The target is a HicB family protein from Lichenibacterium minor, possibly a single domain of it.

Target sequence: MKPYIGIVHHDAGSAYGVTFPDASGCFSASDTIDDVFVTAEEALGLWLETAAAEMSAIPQPRDLSVLRCDAHWVESFADAAFVIAVPSPARAFHVAA

Starting antibody Fv, with VH and VL each numbered sequentially: VH: QVQLVQSGAEVKKPGSSVKVSCKASGGTLSNYMISWVRQAPGQGLEWMGWIFRKFRSKNYAQKFQGRVIITADESSNTAYMELNSLKSEDTAVYYCAKRRLPYVTGRVYLGAGPLDIWGQGTMVTVSS VL: DIVLTQTPLSLPVSLGDQASISCRSSQSVQLIGGNRPLHWYLQKPGQSPKLLIYKTSNRASGVPDRFSGSGSGTDFTLKISRVEAEDLGVYFCSQTNVGLPLTFGAGTKLELK

Folding the sequences together gives this model.
Amino acid sequence: MKPYIGIVHHDAGSAYGVTFPDASGCFSASDTIDDVFVTAEEALGLWLETAAAEMSAIPQPRDLSVLRCDAHWVESFADAAFVIAVPSPARAFHVAA
Amino acid sequence: QVQLVQSGAEVKKPGSSVKVSCKASGGTLSNYMISWVRQAPGQGLEWMGWIFRKFRSKNYAQKFQGRVIITADESSNTAYMELNSLKSEDTAVYYCAKRRLPYVTGRVYLGAGPLDIWGQGTMVTVSS
Amino acid sequence: DIVLTQTPLSLPVSLGDQASISCRSSQSVQLIGGNRPLHWYLQKPGQSPKLLIYKTSNRASGVPDRFSGSGSGTDFTLKISRVEAEDLGVYFCSQTNVGLPLTFGAGTKLELK
């Protein structure tokens, strides 16, 4: 199962913010870099759980190389502190049937 | 006490562009998920898109994809909505509105809250 | 997109009447933290919409207790126990499901008979 790409931004004196190009409306914030991945995983898990029952198709995660060429996300990537790949929690994907 | 104040009414010709401003006071605009909604005369409300500058994230309604550009300027505490290639059916009042804080568990945000603060609206008239 | 169907589109009343407005969604409105993100707005003539009820049943600040919201799944209702002159205008329902476009009902005009 492909991970979702998270774009991480960190303005000086602020938290680390994560947005997911393929999970619209899903965000996480962490005070420290050590917590970025865990908090992003929690946010993605909640987004998948809430979206799964309501959507005819959950948006599939695109590869980083595809997303970097997406004009919609070019500015966000240019401002990024770093990029993460966040695996989907197993429980959210087993709800479909 | 957050307030959103929009730029004044505009009259435009078909094929031109309009850029409506939305200045926040009583808070920092980049911390808000700002939506743009329009209302044609005598009609309902139509969502156009949102920007969440803090997360460098924005989303456009499919209908407006390719014609709308939503931006935010942190130094002036102002959001902007630009609509290109105007047609007569784009005649409407354009609103900016702040999302009430997304659902939050301290560190997790979902964009699922209501629009709790609205600007006063900007009438854009597109005519020959 | 989630389509919200409001009924009635026009609701003529006398002051002091009870009023009831229905909003039916084409898909389930998500259950998020025990609440469904279905909201109600009132737009008075010449004004911006104002938030009235959020997350199905919560009154926004300053909204009188004669307004109440209820519902679950796809069927939602706004009730006004005793209509006052200041309640006249157009009522919109709206949903904010995560991952989907924000949509509005077509509106219900509450007007004097």
């Amino acid at each position: 199962m492909k991970p979702y790409i998270g774009i991480v931004h960190h303005d000086a004196g602020s938290a680390y913010g994560v947005t997911f190009p393929d999970a619209s409306g899903c965000f996480s914030a962490s005070d420290t870099i050590d917590d970025v991945f865990v908090t992003a995983e929690e946010a993605l898990g909640l987004w998948l759980e809430t979206a799964a029952a309501e959507m005819s198709a959950i948006p599939q995660p695109r590869d980083l190389s595809v997303l970097r060429c997406d004009a919609h996300w070019v500015e966000s990537f240019a401002d990024a502190a770093f990029v993460i790949a966040v695996p989907s929690p197993a429980r959210a994907f087993h709800v479909a049937a | 006490q957050v307030q959103l104040v929009q730029s004044g009414a505009e009259v435009k010709k078909p094929g031109s562009s309009v850029k409506v401003s939305c200045k926040a006071s009583g808070g920092t605009l980049s911390n808000y998920m700002i939506s743009w909604v329009r209302q044609a005369p005598g009609q309902g409300l139509e969502w156009m898109g949102w920007i969440f500058r803090k997360f460098r994230s924005k989303n456009y309604a499919q209908k407006f994809q390719g014609r709308v550009i939503i931006t935010a300027d942190e130094s002036s505490n102002t959001a902007y909505m630009e609509l290109n290639s105007l047609k007569s059916e784009d005649t409407a009042v354009y609103y900016c509105a702040k999302r009430r804080l997304p659902y939050v568990t301290g560190r997790v945000y979902l964009g699922a809250g209501p629009l709790d603060i609205w600007g006063q609206g900007t009438m854009v008239t597109v005519s020959s | 997109d989630i389509v919200l169907t409001q009924t009635p589109l026009s609701l003529p009343v006398s002051l002091g009447d009870q009023a009831s407005i229905s909003c039916r969604s084409s898909q389930s409105v998500q259950l998020i933290g025990g609440n469904r993100p279905l909201h109600w707005y009132l737009q008075k003539p010449g004004q911006s919409p104002k938030l009235l009820i959020y997350k199905t049943s919560n009154r926004a600040s300053g909204v009188p207790d004669r307004f109440s919201g209820s519902g679950s799944g796809t069927d939602f209702t706004l009730k006004i126990s005793r209509v006052e002159a200041e309640d006249l205008g157009v009522y919109f329902c709206s949903q904010t499901n995560v991952g989907l476009p924000l949509t509005f009902g077509a509106g219900t005009k509450l007007e004097l008979k």

All structures and binding outcomes here are computed predictions, not experimental measurements.

The first candidate carries VH Tyr109→Val in CDR-H3. On this prediction, binding is no different, and the starting design remains the reference, the best design so far. Tyr109 makes a main-chain hydrogen bond with the target's Phe27, a strand residue, and also packs against it. Valine does both, so the aromatic ring seems dispensable if a nonpolar side chain suited to an extended backbone replaces it.

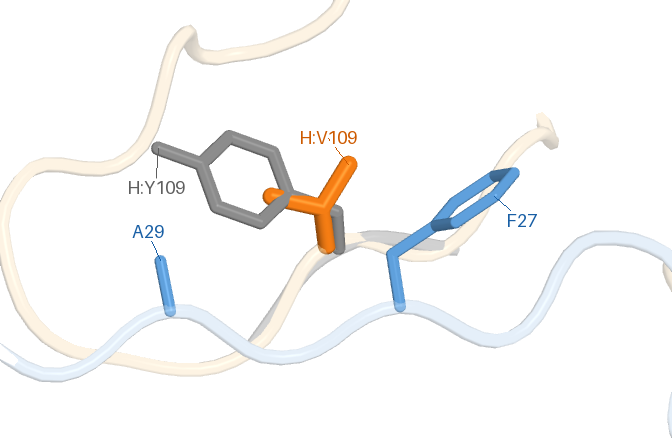
VH Tyr109→Val beside the target's Phe27 and Ala29, with the old side chain gray, the new one orange and target residues blue. These views use one predicted model apiece and draw its polar contacts as dashes; the text goes by what most predictions agree on, which may be fewer bonds.

The next candidate pairs VH Phe52→Leu in CDR-H2 with VL Gly99→Tyr in CDR-L3. It is predicted to bind far worse than the reference. Leucine still lies against the target's Phe27, and tyrosine reaches the target's Trp47, Thr50 and Ala51, where glycine only grazed the surface. However, VH Ser57 and Asn59 lose their hydrogen bonds to the target's Thr19 and Ser24. The new packing may come at the cost of how CDR-H2 sits, though either mutation could be responsible.

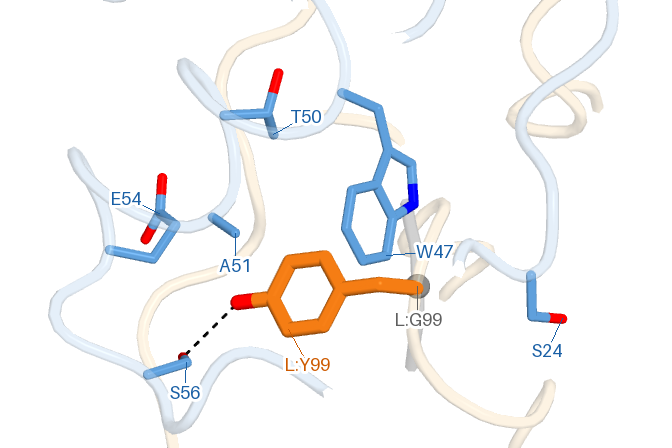
VL Gly99→Tyr, with target residues including Trp47, Thr50 and Ala51.

With VH Arg56→Ser, predicted affinity falls sharply. This CDR-H2 arginine forms salt bridges with the target's Asp11 and Asp79, packs against its His9 and Ser76, and makes a backbone hydrogen bond to that serine. The replacement merely brushes His9. Two neighbouring carboxylates favor a long, positively charged side chain, and serine offers neither the reach nor the charge.

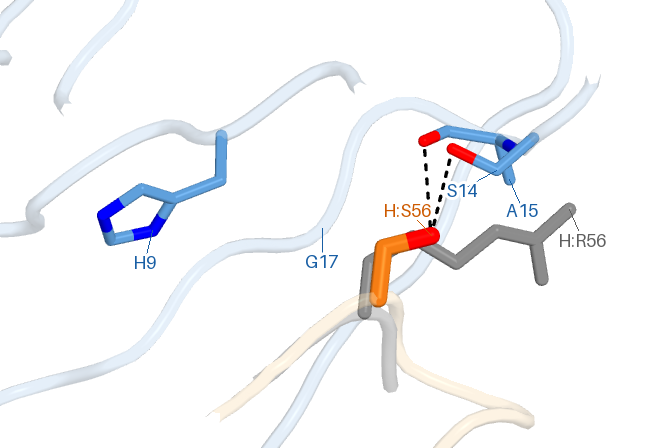
VH Arg56→Ser, with the old binder laid onto the new pose, near the target's His9, Ser14, Ala15 and Gly17.

If you make VH Phe55→Asp, one position earlier in the loop, modelled binding drops steeply. The phenylalanine rests on the target's strands, covering Gly17, Val18, Phe27 and Ser28. With aspartate there is no reliable placement of the complex, so we cannot read new contacts. Presumably a small carboxylate is a poor cover for a largely nonpolar patch.

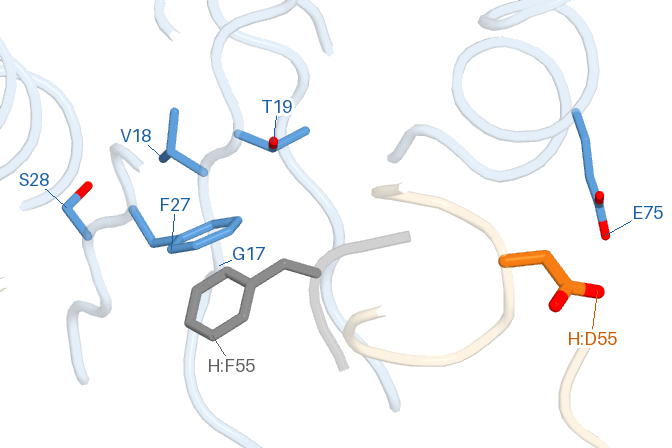
VH Phe55→Asp, laid onto the earlier design's pose, with target residues including Gly17, Val18, Phe27 and Ser28.

VL Gln30→Asn, in CDR-L1, brings no predicted gain or loss, and the reference stands. The shorter amide packs against the same helical residues of the target, Thr50 and Glu54. A salt bridge appears between VL Arg36 and that glutamate without an evident benefit, perhaps because such pairs often gain little over their interactions with water.

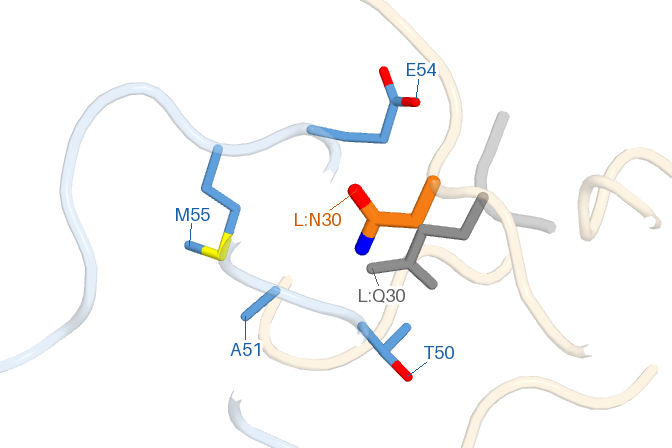
VL Gln30→Asn beside the target's Thr50, Ala51, Glu54 and Met55.

After VH Lys58→Arg together with VH Leu110→Ser, computed binding is much weaker. Lys58, in CDR-H2, makes a backbone hydrogen bond to the target's His72, whereas arginine finds no lasting partner. Leu110, in CDR-H3, sits against the target's Leu46 and Trp47, whereas serine only skims the stretch from Gly25 to Phe27. VH Arg56 and Ser57 each lose a hydrogen bond too. Stripping a leucine from a hydrophobic site is a plausible cause, but both mutations remove contacts and their effects cannot be separated.

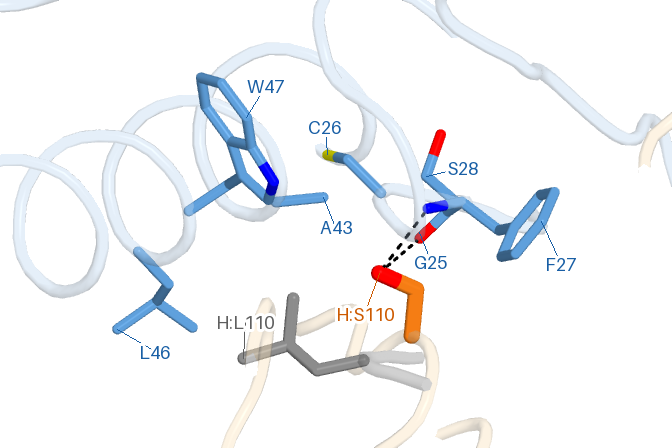
VH Leu110→Ser, with target residues including Cys26, Phe27, Leu46 and Trp47.

The following candidate combines VH Tyr109→Pro with VL Ile32→Phe. On this prediction, the pair greatly weakens binding. Proline has no amide hydrogen and restricts the backbone, and the main-chain bond to the target's Phe27 disappears, as does the one between VH Arg107 and the target's Ala29. In CDR-L1, phenylalanine contacts the target's Leu46, where isoleucine contacted Thr50. I suspect the broken strand pairing, although the VL mutation may contribute.

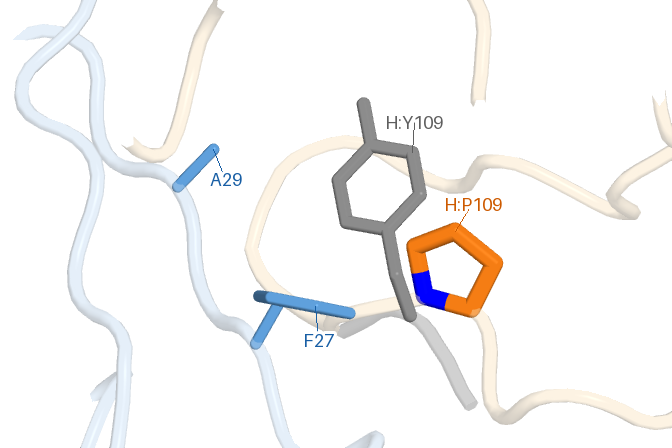
VH Tyr109→Pro beside the target's Phe27 and Ala29.

VH Tyr109→Asn, made alone, gives a far worse predicted binder than the reference. Tyrosine's backbone bond and packing at the target's Phe27 give way to a complex that cannot be placed with confidence. Asparagine has the amide hydrogen that proline lacks, so that alone is evidently not enough. Since valine is tolerated, the position probably needs a side chain that favors a strand and offers nonpolar surface.

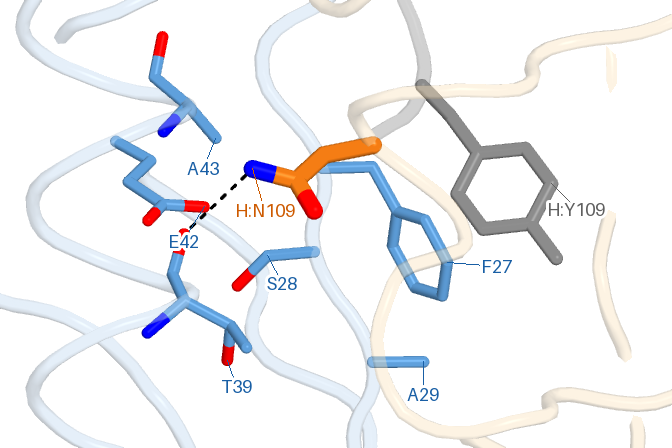
VH Tyr109→Asn, with target residues including Phe27, Ser28 and Ala29.

With VH Arg107→Ser in CDR-H3 and VL Ser28→Pro in CDR-L1, predicted affinity increases, and this candidate becomes the reference. Serine gives up arginine's salt bridge with the target's Glu42, but keeps the main-chain bond to Ala29 and the packing on Thr39, and adds a hydrogen bond to the Ala29 backbone. VH Val104 also comes to rest on the target's Leu46. The proline, like the serine it replaces, hardly reaches the target's Glu54. Reinforced strand pairing and a stiffer CDR-L1 are both reasonable explanations, and this candidate cannot distinguish them.

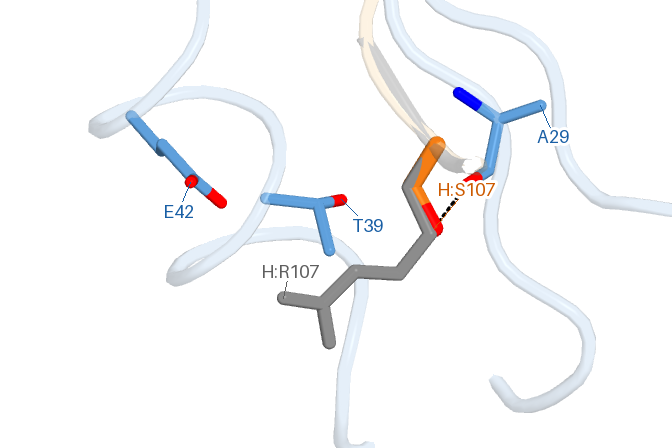
VH Arg107→Ser beside the target's Ala29, Thr39 and Glu42.

If you now make VL Leu100→Gln in CDR-L3, modelled binding goes up, and the mutation joins the reference. Neither side chain holds a consistent contact with the target at this stage, and the only change elsewhere is that VH Ser57 no longer packs against the target's Phe27. The contacts do not explain the gain.

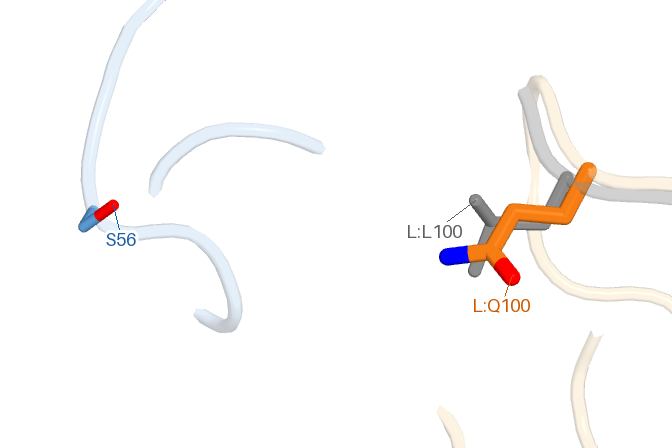
VL Leu100→Gln near the target's Ser56.

VH Phe55→Ser with VH Asn59→Asp, both in CDR-H2, is a candidate to drop, with much poorer predicted binding. In the reference, Phe55 still covers the strand patch around the target's Gly17 and Phe27, while Asn59 only grazes its Ser24 and His72. The variant has no dependable binding geometry. Losing the ring would fit the earlier aspartate result at VH 55, but the new charge at VH 59 cannot be excluded.

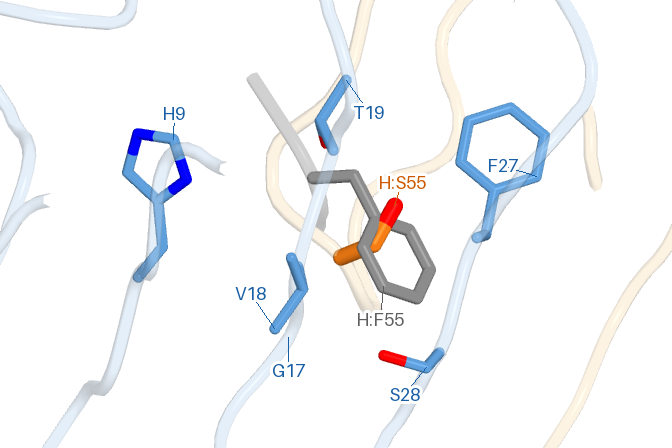
VH Phe55→Ser, with target residues including Gly17, Val18, Phe27 and Ser28.

After VL Gln30→Val, computed binding is stronger, and this becomes the reference. Glutamine lay against the target's Thr50 and Glu54, and valine shifts to Ala53 and Glu54 at the end of the helix. VL Gln27 now hydrogen-bonds to the backbone of the target's Glu54 and Met55. Since asparagine made no difference here, shortening alone is an unlikely explanation, and a compact nonpolar group probably seats CDR-L1 better. The gain comes despite VH Phe55 losing the target's Val18, VH Leu110 losing Leu46, and VL Arg36 losing its salt bridge to Glu54.

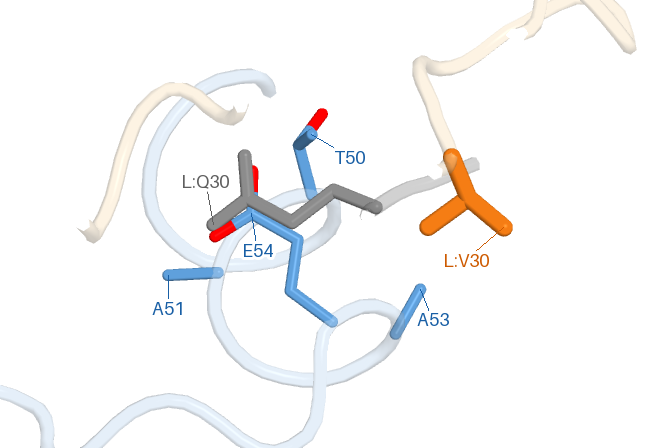
VL Gln30→Val beside the target's Thr50, Ala51, Ala53 and Glu54.

Next is VL Gly33→Leu, further along CDR-L1. On this prediction it weakens binding, so the glycine stays. Neither residue makes a persistent target contact, yet VL Gln27 loses both backbone bonds and VL Pro28 loses the packing it has by now acquired on the target's Met55. VH Phe55 and Leu110 recover their lost contacts, apparently without compensating. Glycine may permit a loop conformation that leucine disfavors.

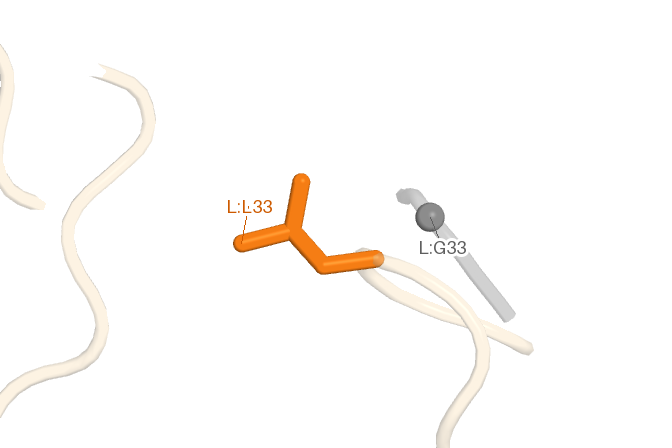
VL Gly33→Leu, with no target residue close enough to be drawn.

The VL Ile32→Asn candidate is a worse predicted binder than the reference. Isoleucine by now spans the target's Leu46, Glu49 and Thr50 along the helix. Asparagine keeps Thr50 and makes a hydrogen bond to Glu49, but lets go of Leu46, and the hold of VL Gln27 and Pro28 on the helix end disappears again. The new polar bond seems a poor exchange for nonpolar packing that helps position the loop.

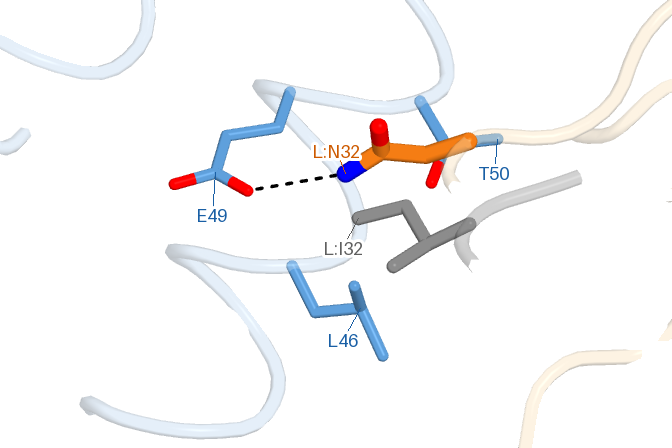
VL Ile32→Asn beside the target's Leu46, Glu49 and Thr50.

With VH Phe55→Tyr, predicted affinity decreases greatly. The ring still covers the target's Gly17 and Phe27 and even adds Val18. Nearby, though, VH Ser57 stops packing against the target's Thr19 and VH Tyr60 leaves its His72, while VL Gln27 loses its bond to Glu54. The patch may have no room for a hydroxyl, or no partner for it, although the local contacts alone do not account for so large a loss.

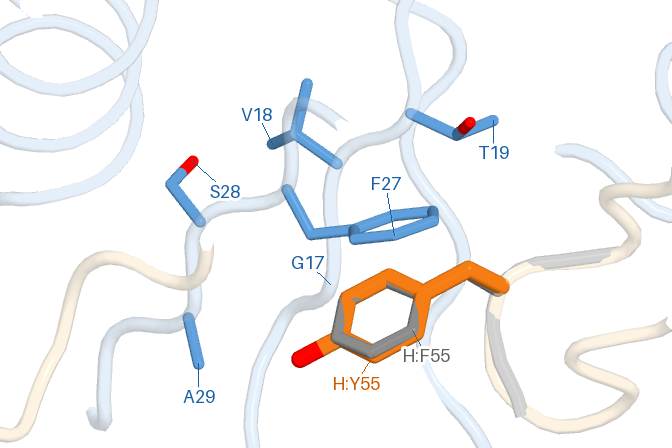
VH Phe55→Tyr, with target residues including Gly17, Val18, Thr19 and Phe27.

If you make VH Val108→Ile in CDR-H3, modelled binding stays put, and the reference keeps valine. Both residues pack against the target's Glu42 and Ala43, and isoleucine also reaches Leu46. There is apparently room for the extra carbon but little to gain from it.

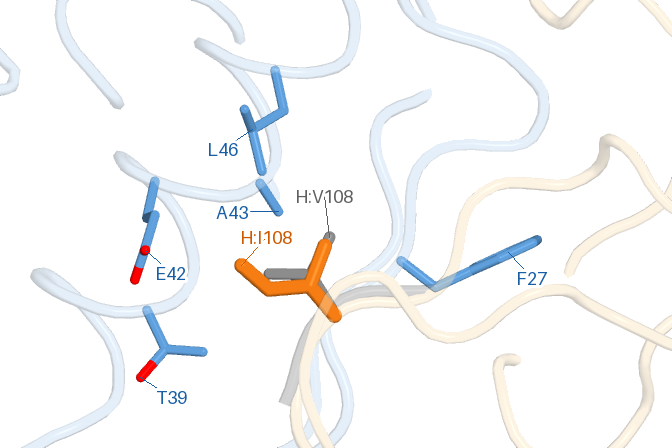
VH Val108→Ile, with target residues including Glu42, Ala43 and Leu46.

VL Pro28→Ser, which restores the starting residue, is one to drop, as it is predicted to bind worse. Proline packs against the target's Met55, whereas serine makes no stable contact. VL Gln27 loses both backbone bonds, and VL Ile32 loses the target's Glu49. This isolates a benefit of the proline in the present background, probably through both packing and loop rigidity. It does not tell us what VH Ser107 contributes.

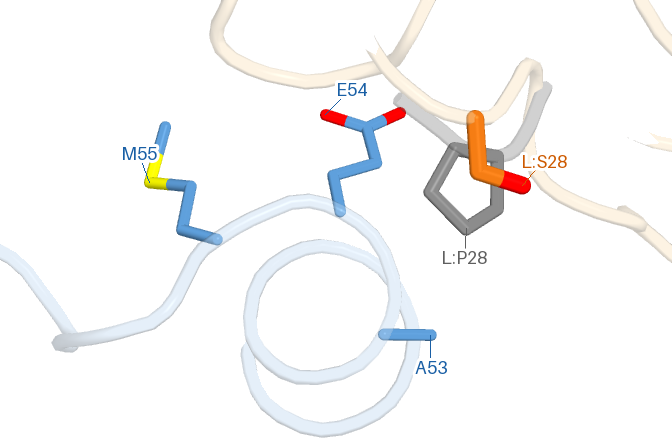
VL Pro28→Ser near the target's Ala53, Glu54 and Met55.

After VH Phe55→Leu, computed binding is far weaker. In place of a ring lying on the target's Gly17 and Phe27, we again have no trustworthy model of the complex. Hydrophobicity alone therefore seems insufficient. Taken with the aspartate, serine and tyrosine candidates, this suggests a need for a flat, unsubstituted ring over the space that the target's glycine leaves open.

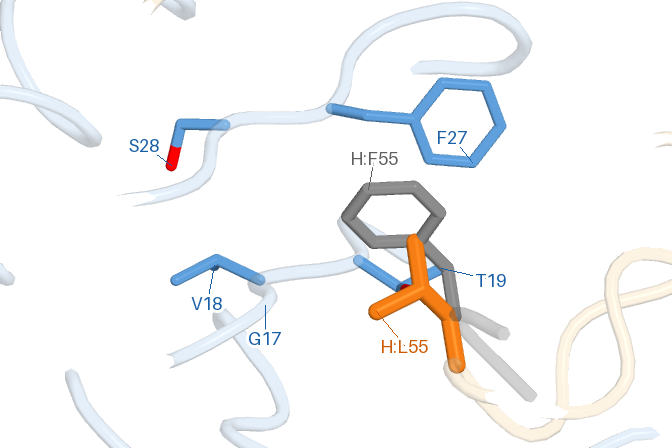
VH Phe55→Leu, with target residues including Gly17, Val18, Phe27 and Ser28.

The best design overall carries VH Arg107→Ser with VL Ser28→Pro, Gln30→Val and Leu100→Gln. It is predicted to bind far better than the starting Fv, and its interface is modelled with confidence. In this model CDR-L3 also engages the helix end, with VL Asn97, Val98 and Gly99 contacting the target's Glu54 and VL Gln100 hydrogen-bonding to its Ser56.

Final sequence: VH: QVQLVQSGAEVKKPGSSVKVSCKASGGTLSNYMISWVRQAPGQGLEWMGWIFRKFRSKNYAQKFQGRVIITADESSNTAYMELNSLKSEDTAVYYCAKRRLPYVTGSVYLGAGPLDIWGQGTMVTVSS VL: DIVLTQTPLSLPVSLGDQASISCRSSQPVVLIGGNRPLHWYLQKPGQSPKLLIYKTSNRASGVPDRFSGSGSGTDFTLKISRVEAEDLGVYFCSQTNVGQPLTFGAGTKLELK

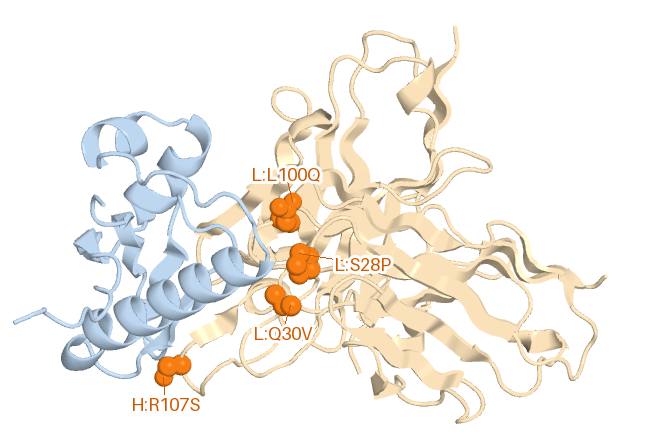
The whole final complex, with the target pale blue, the binder pale orange and the side chains that differ from the start as orange spheres.

For this target, the predictions favor a binder that surrounds its Phe27 and pairs with the backbone from Gly25 to Ala29. CDR-H2 does best with phenylalanine at VH 55 and arginine at VH 56, the latter facing the target's Asp11 and Asp79. CDR-H3 supplies the backbone pairing through VH 107, 109 and 111, with tyrosine or valine at 109 and serine accepted at 107. Nonpolar side chains suit the adjoining helix, namely valine or isoleucine at VH 108 and, on less direct evidence, leucine at VH 110.

At the end of that helix, the predictions favor VL Pro28, Val30, Ile32 and Gly33, which appear to hold VL Gln27 against the backbone of the target's Glu54 and Met55, along with glutamine at VL 100. They argue against replacing VH Phe55 even conservatively, trading VH Arg56 for a short neutral residue, putting asparagine or probably proline at VH 109, and placing asparagine at VL 32 or bulk at VL 33. An added contact is worth little in these models if it unseats the loop around it.